User: What surface does this minibinder cover on its target, the ACP phosphodiesterase from Bacteroidia?

Target: MYNSLTVEKSVISGMNYLAHLYLSGEDESILVGNFIGDYVKGNQYQQFPLAVQTGVLLHRQIDWFTDRHPLVKDCASRFKTNYGRYSGIVTDVIFDHFLAVGWRNYSIYPLRQFSKHVHAILLSNFNLLPLRVKLFLPFLIQHKRLESYAGLEGIWQSLAIMGRRTSLPEEADFALDVLRQDYDLIKREFEVFFADLVDFVESNFEVEIKKPADNRL

Starting binder: MTLEEEAVKFYADANKMFAQLIAVFAKARAKYGPRALDNNKEAEDKINAILKKYQPTVDLFLDFSFAEPGVSPESIYQIFKLVEKLYNQ

The two are predicted to dock like this:
Amino acid sequence: MYNSLTVEKSVISGMNYLAHLYLSGEDESILVGNFIGDYVKGNQYQQFPLAVQTGVLLHRQIDWFTDRHPLVKDCASRFKTNYGRYSGIVTDVIFDHFLAVGWRNYSIYPLRQFSKHVHAILLSNFNLLPLRVKLFLPFLIQHKRLESYAGLEGIWQSLAIMGRRTSLPEEADFALDVLRQDYDLIKREFEVFFADLVDFVESNFEVEIKKPADNRL
Amino acid sequence: MTLEEEAVKFYADANKMFAQLIAVFAKARAKYGPRALDNNKEAEDKINAILKKYQPTVDLFLDFSFAEPGVSPESIYQIFKLVEKLYNQ
């Protein structure tokens, strides 16, 4: 118990990482780089092994593509009333929900198995993780955050945790109301956007994403 | 307890928690390889028990994972320095 240790609210730091992990493919070092990307600023990535550096650059390209996509902007507009300039962050978290719900359409691995493999990768590479990532890792594992995106309660919790600990507005109930109201529309926007994002990543990076074989229709 | 005494306790608790987590994982990885946690209920239960034992440490870690080191009070800076020493040894 640490009653005297306190933390001021920070400038926003997201919990929107499932898509980044998925898009890393099978290389563990690329996955590590992509996961830590928000914590590695400027040229600091150059001190990591080359495959980890690739992962950080991949992370930045995913964010660049996502931030300028018209369907991401359209989804974000639904949250502007209460989230203002943070509406893109809310959209990223909500899109991870649709990725998790539809996970079997994107990966040969069950979401639970993928999540446990990510935990193993991060523990295997523990010594090279930035301090803030090391601090986050126990919570990620304990609360099964990657699996939790498949449920609306998990999305609510992510937004509530960020709202209490960052500059993100404490408007998780509003976000969930908007999501429920426009659920099918946002899902369709995600699906079109994410197909574009996968194509972009596969066209620009040598990642091996193990997808279901048949594109079942 | 003073701020410095709590910082020393936090560092000690953090060191103990991660030493135990890494030992469980290292044993699992030696036996099962890179995908050591996929279907390993024994390792998963041990990891969860360690995290529950150190719940106050996990909770404070979460708060610090969101903190901005450059704008934090002196106590947060000292905690980051103590935790960083743990992981840079």

Model: It covers a mostly helical face, with hydrophobic patches bordered by charged and polar side chains, and reaches the target's N-terminal segment. All structures and outcomes here are computational estimates, with no measurement behind them.

User: What does binder tyrosine 87 to aspartate do?

Model: Predicted stability stays about the same. Neither side chain keeps a steady contact with the target from this spot in helix 3, which may explain the tolerance.

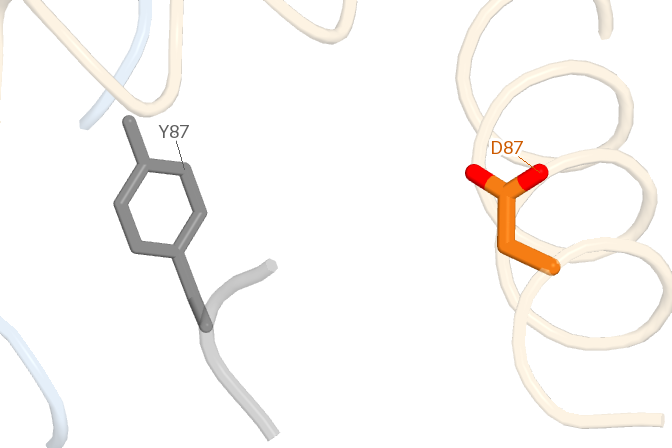
Tyrosine 87 to aspartate, with the old binder overlaid on the new pose and no target residue near enough to draw; close-ups show old side chains gray, new ones orange and target residues blue. These views use one predicted model apiece and draw its polar contacts as dashes; the description keeps to bonds found in a majority of the models.

User: And alanine 67 to aspartate?

Model: This substitution is predicted to destabilize the complex. Ala67, in a binder loop, hydrogen-bonds through its backbone to target Arg132. Aspartate forms a salt bridge there instead, but the binder shifts and its Ser65 loses a backbone bond to the same arginine. The charge pair apparently fails to repay those losses.

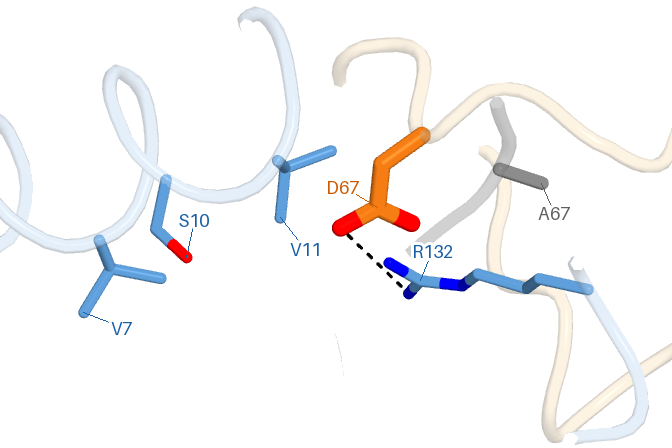
Alanine 67 to aspartate, with target Val7, Ser10, Val11 and Arg132.

User: How about arginine 29 to methionine?

Model: The candidate is predicted to be about as stable as the start. In helix 1, Arg29 hydrogen-bonds to target Ser124, which methionine only grazes, so that bond seems dispensable.

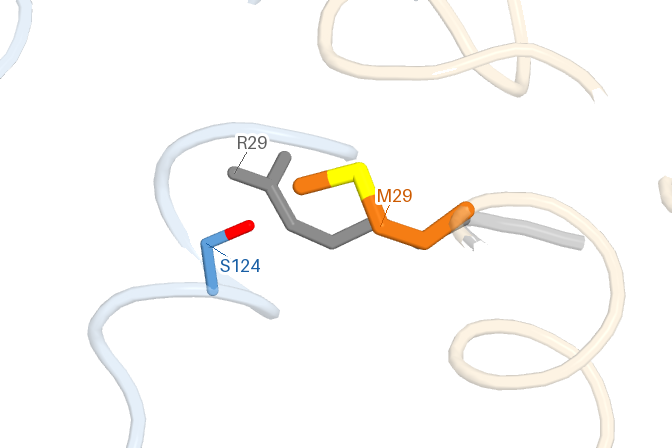
Arginine 29 to methionine, beside target Ser124.

User: What happens with methionine 17 to tryptophan?

Model: It is predicted to destabilize the complex greatly. Both residues rest against target Pro138 from helix 1, but with tryptophan the binder moves. It gains salt bridges to target Glu26 and Glu28, while losing a hydrogen bond to His117 and some packing against His119 and Tyr2. The rigid indole may be too bulky where flexible methionine fits.

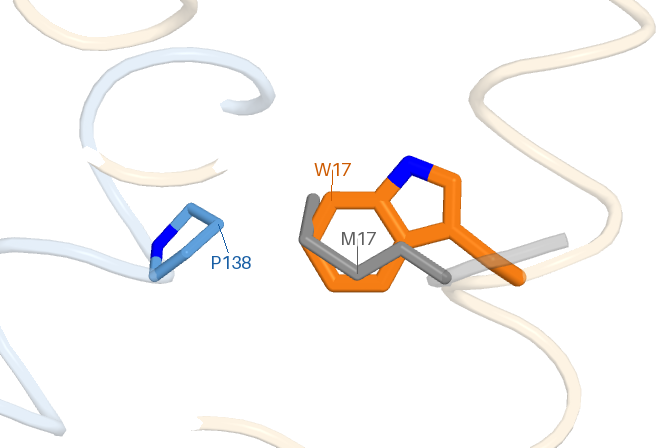
Methionine 17 to tryptophan, against target Pro138.

User: Arginine 35 to histidine?

Model: Little change in stability is predicted. The loop arginine lies against target Tyr109 and His117 and hydrogen-bonds to the latter. Histidine gives up Tyr109 but keeps both interactions with His117, which may be enough.

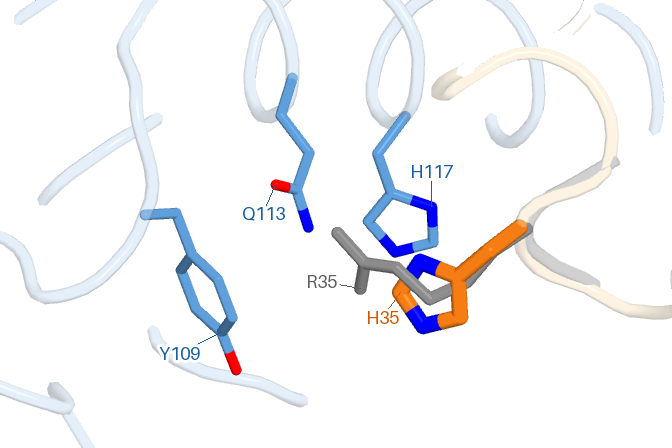
Arginine 35 to histidine, with target Tyr109, Gln113 and His117.

User: What about glutamate 44 to asparagine?

Model: The complex is expected to hold about equally well. Glu44 in helix 2 forms salt bridges with target Arg112 and Lys116, whereas neutral asparagine simply leans on Lys116. The bridges may add little because water competes for the charges.

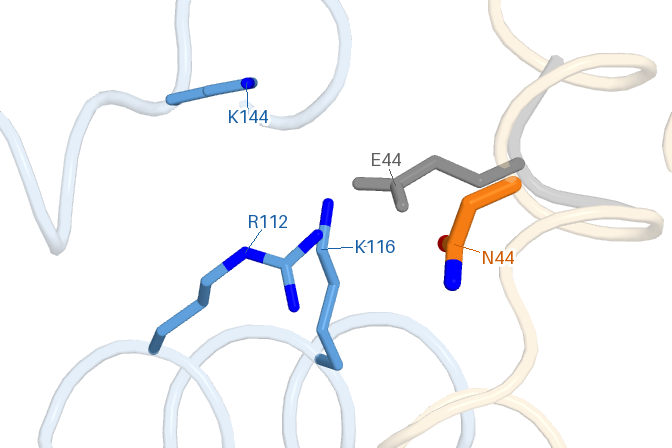
Glutamate 44 to asparagine, near target Arg112, Lys116 and Lys144.

User: How does phenylalanine 61 to proline fare?

Model: Severe destabilization is predicted. Phe61 in helix 2 sits against hydrophobic target residues Leu135 and Pro138. The proline candidate cannot be placed reliably, so its contacts are unknown. Proline removes the aromatic ring and lacks the backbone amide hydrogen a helix uses; either could contribute.

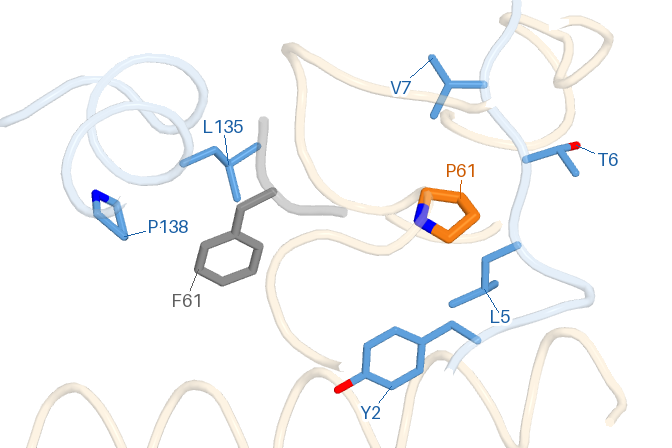
Phenylalanine 61 to proline, overlaid on the earlier pose, with target residues including Leu5, Leu135 and Pro138.

User: And arginine 35 to serine?

Model: This one is predicted to destabilize the complex sharply. Short serine scarcely reaches target His117, losing arginine's hydrogen bond and packing. Since histidine is tolerated without touching target Tyr109, a firm hold on His117 is probably what matters.

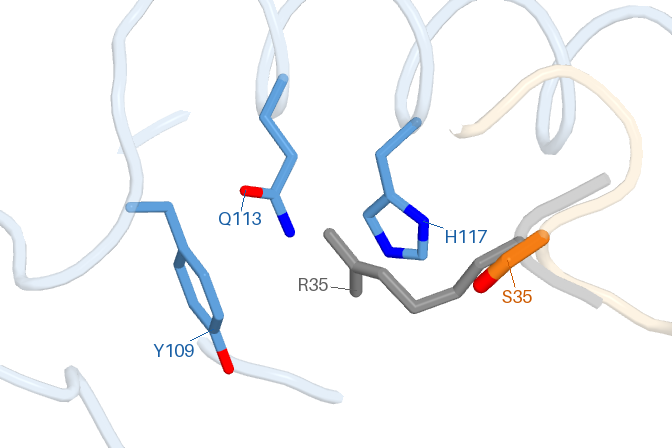
Arginine 35 to serine, with target Tyr109, Gln113 and His117.

User: Threonine 57 to valine?

Model: Modelled stability hardly moves. Valine has a similar shape but lacks the hydroxyl, and the hydrogen bond from this helix 2 position to target Tyr2 disappears, apparently at little cost.

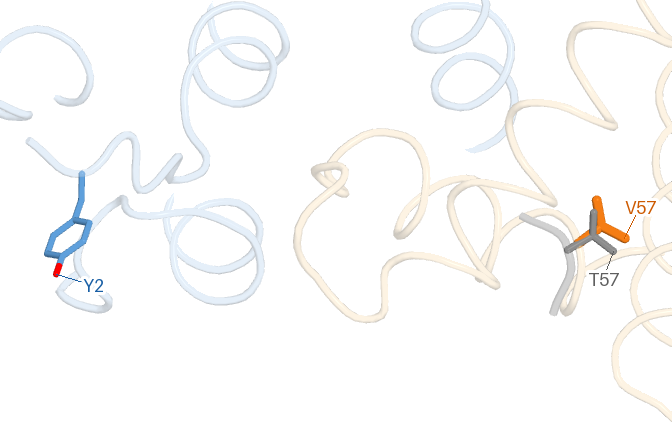
Threonine 57 to valine, near target Tyr2.

User: What comes of glutamate 68 to isoleucine?

Model: The prediction is a destabilized complex. The loop glutamate touches target Ser10, while isoleucine finds no lasting partner, although binder Pro73 now meets target Arg132. A branched hydrophobic residue may suit this loop less well than a polar one.

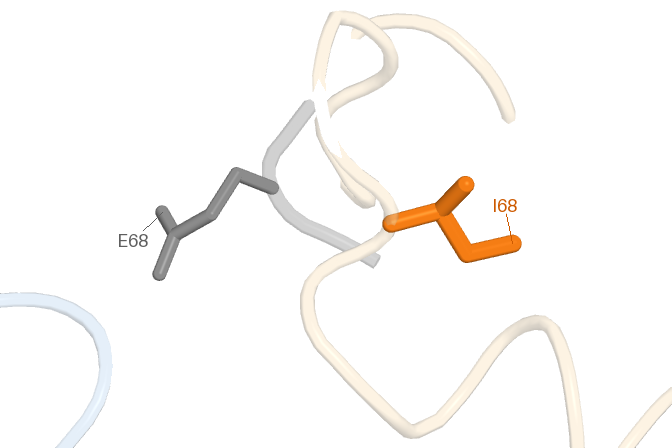
Glutamate 68 to isoleucine, with the old binder overlaid on the new pose and no target residue within drawing range.

User: What does phenylalanine 66 to threonine do?

Model: It is predicted to stabilize the complex, and this candidate replaces the start as the running best. At the end of helix 2, Phe66 contacts target Met15, Ile161, Met162, Arg165 and Thr166, with backbone hydrogen bonds to Ser10 and Arg132. Threonine lacks those bonds and nestles against target Val11, Arg165 and Thr166. The binder resettles, bringing its Val71 to target Thr166, its Phe80 to Arg132 and its Glu84 to Leu131. The smaller side chain plausibly lets the neighboring surfaces close together.

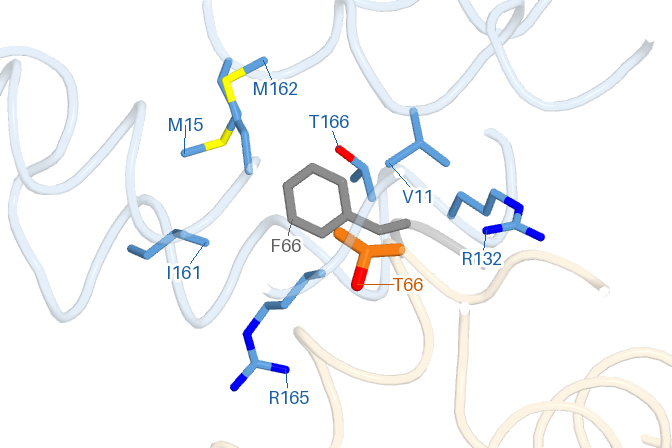
Phenylalanine 66 to threonine, with target residues including Val11, Met15, Arg165 and Thr166.

User: On that background, what about glutamate 74 to tryptophan?

Model: The substitution is predicted to destabilize the complex relative to the running best. Neither residue at this helix 3 position steadily touches the target, so the contacts do not explain the result.

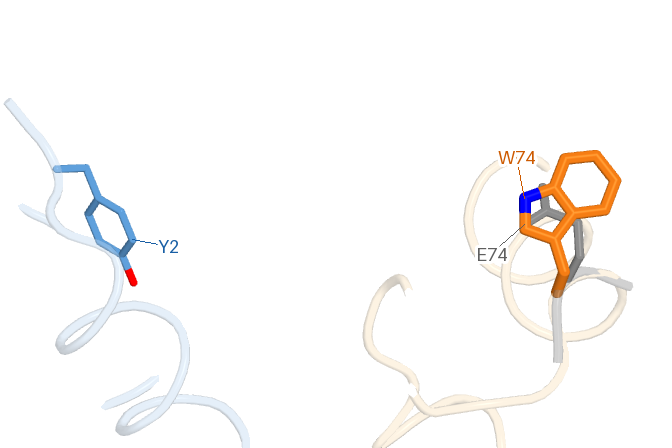
Glutamate 74 to tryptophan, with target Tyr2.

User: Proline 34 to glutamine?

Model: Predicted stability is essentially unchanged. The loop proline only brushes target Glu28, His117 and Ala120, whereas glutamine hydrogen-bonds to Glu28. Binder Arg35 trades its bond to target His117 for interactions with Glu26 and Tyr109, and binder Glu68 pairs with target Arg132. The gains and the loss may cancel.

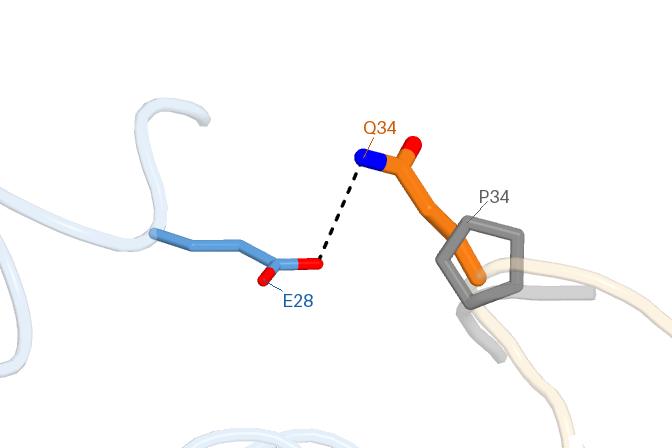
Proline 34 to glutamine, beside target Glu28.

User: And proline 34 to tyrosine?

Model: This is predicted neither to stabilize nor to destabilize the complex appreciably. The ring makes fuller contact with target Glu28 and His117, while binder Thr66 loses touch with target Arg165. The running best keeps proline.

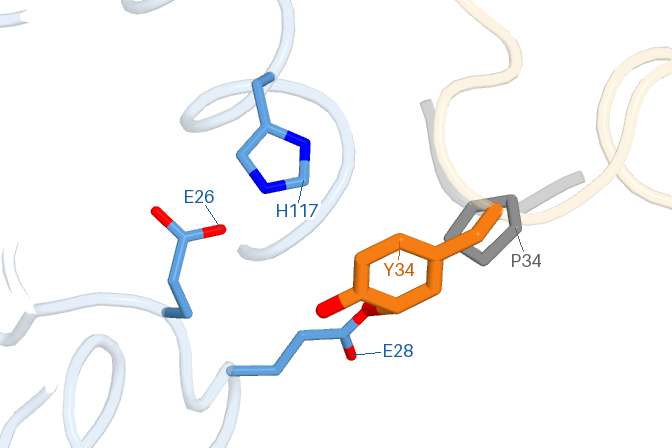
Proline 34 to tyrosine, with target Glu26, Glu28 and His117.

User: How about threonine 66 to tryptophan?

Model: The complex is predicted to be strongly destabilized. Tryptophan exchanges target Val11 for Ile12 and Met162, still touches Arg165 and Thr166, and bonds through its backbone to Ser10. The binder shifts, gaining contacts near the target's N-terminus but parting its Val71 from target Thr166. As with phenylalanine, a large ring here seems to prevent the fit that threonine allows.

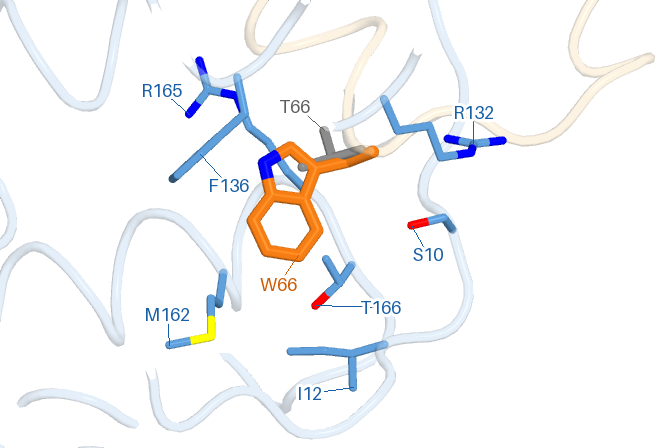
Threonine 66 to tryptophan, with target residues including Ser10, Ile12, Met162 and Thr166.

User: What about phenylalanine 25 to valine?

Model: Valine is predicted to stabilize the complex, making this the running best. Phe25 in helix 1 covers target Ala120, Leu123 and Ser124. Valine keeps Ala120 and Leu123, and binder Leu21 and Ile22 now join it on Leu123. Farther away, binder Ser65 gains a hydrogen bond to the backbone of target Arg132. Trimming the ring probably lets the helix share this hydrophobic patch among neighboring side chains.

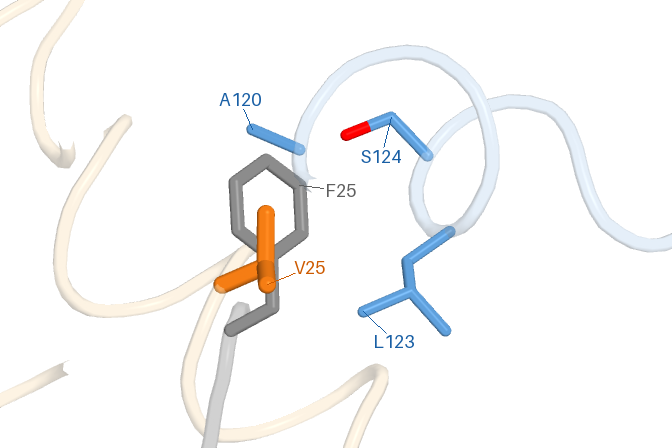
Phenylalanine 25 to valine, with target Ala120, Leu123 and Ser124.

User: Which candidate ranks highest overall?

Model: The one combining phenylalanine 66 to threonine with phenylalanine 25 to valine. Its interface is modelled with confidence, and its complex is predicted to be far more stable than the starting one.

Its sequence: MTLEEEAVKFYADANKMFAQLIAVVAKARAKYGPRALDNNKEAEDKINAILKKYQPTVDLFLDFSTAEPGVSPESIYQIFKLVEKLYNQ

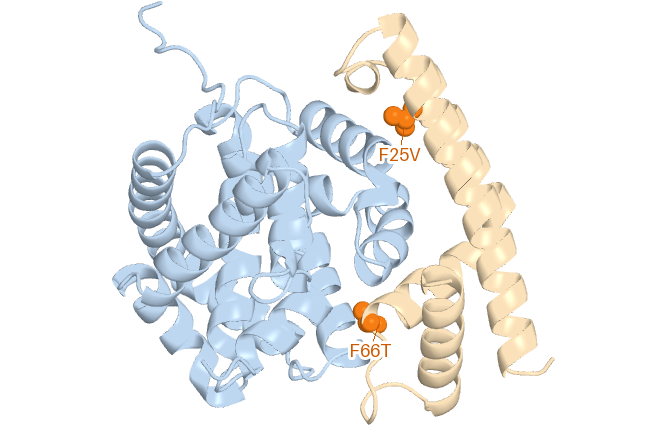
The whole final complex, with the target pale blue, the binder pale orange, and the substituted Val25 and Thr66 as orange spheres.

User: So what does this target want from a binder?

Model: The predictions favor a closely fitted hydrophobic center. Binder Met17, Phe18, Leu51 and Phe61 gather around target Pro138, binder Leu21, Ile22 and Val25 share Leu123, and binder Leu62 meets Phe136 and Phe139. Among those varied, the preferences are flexible methionine at 17, phenylalanine at 61 and a compact hydrophobic residue at 25.

Around that center, they favor small threonine at 66, alanine at 67 with its backbone bond to target Arg132, glutamate at 68, and arginine or histidine at 35 to reach target His117. Positions 29, 34, 44, 57 and 87 tolerate the substitutions tried. The predictions argue against large rings at 25 and 66, tryptophan at 17 or 74, proline at 61, serine at 35, aspartate at 67 and isoleucine at 68.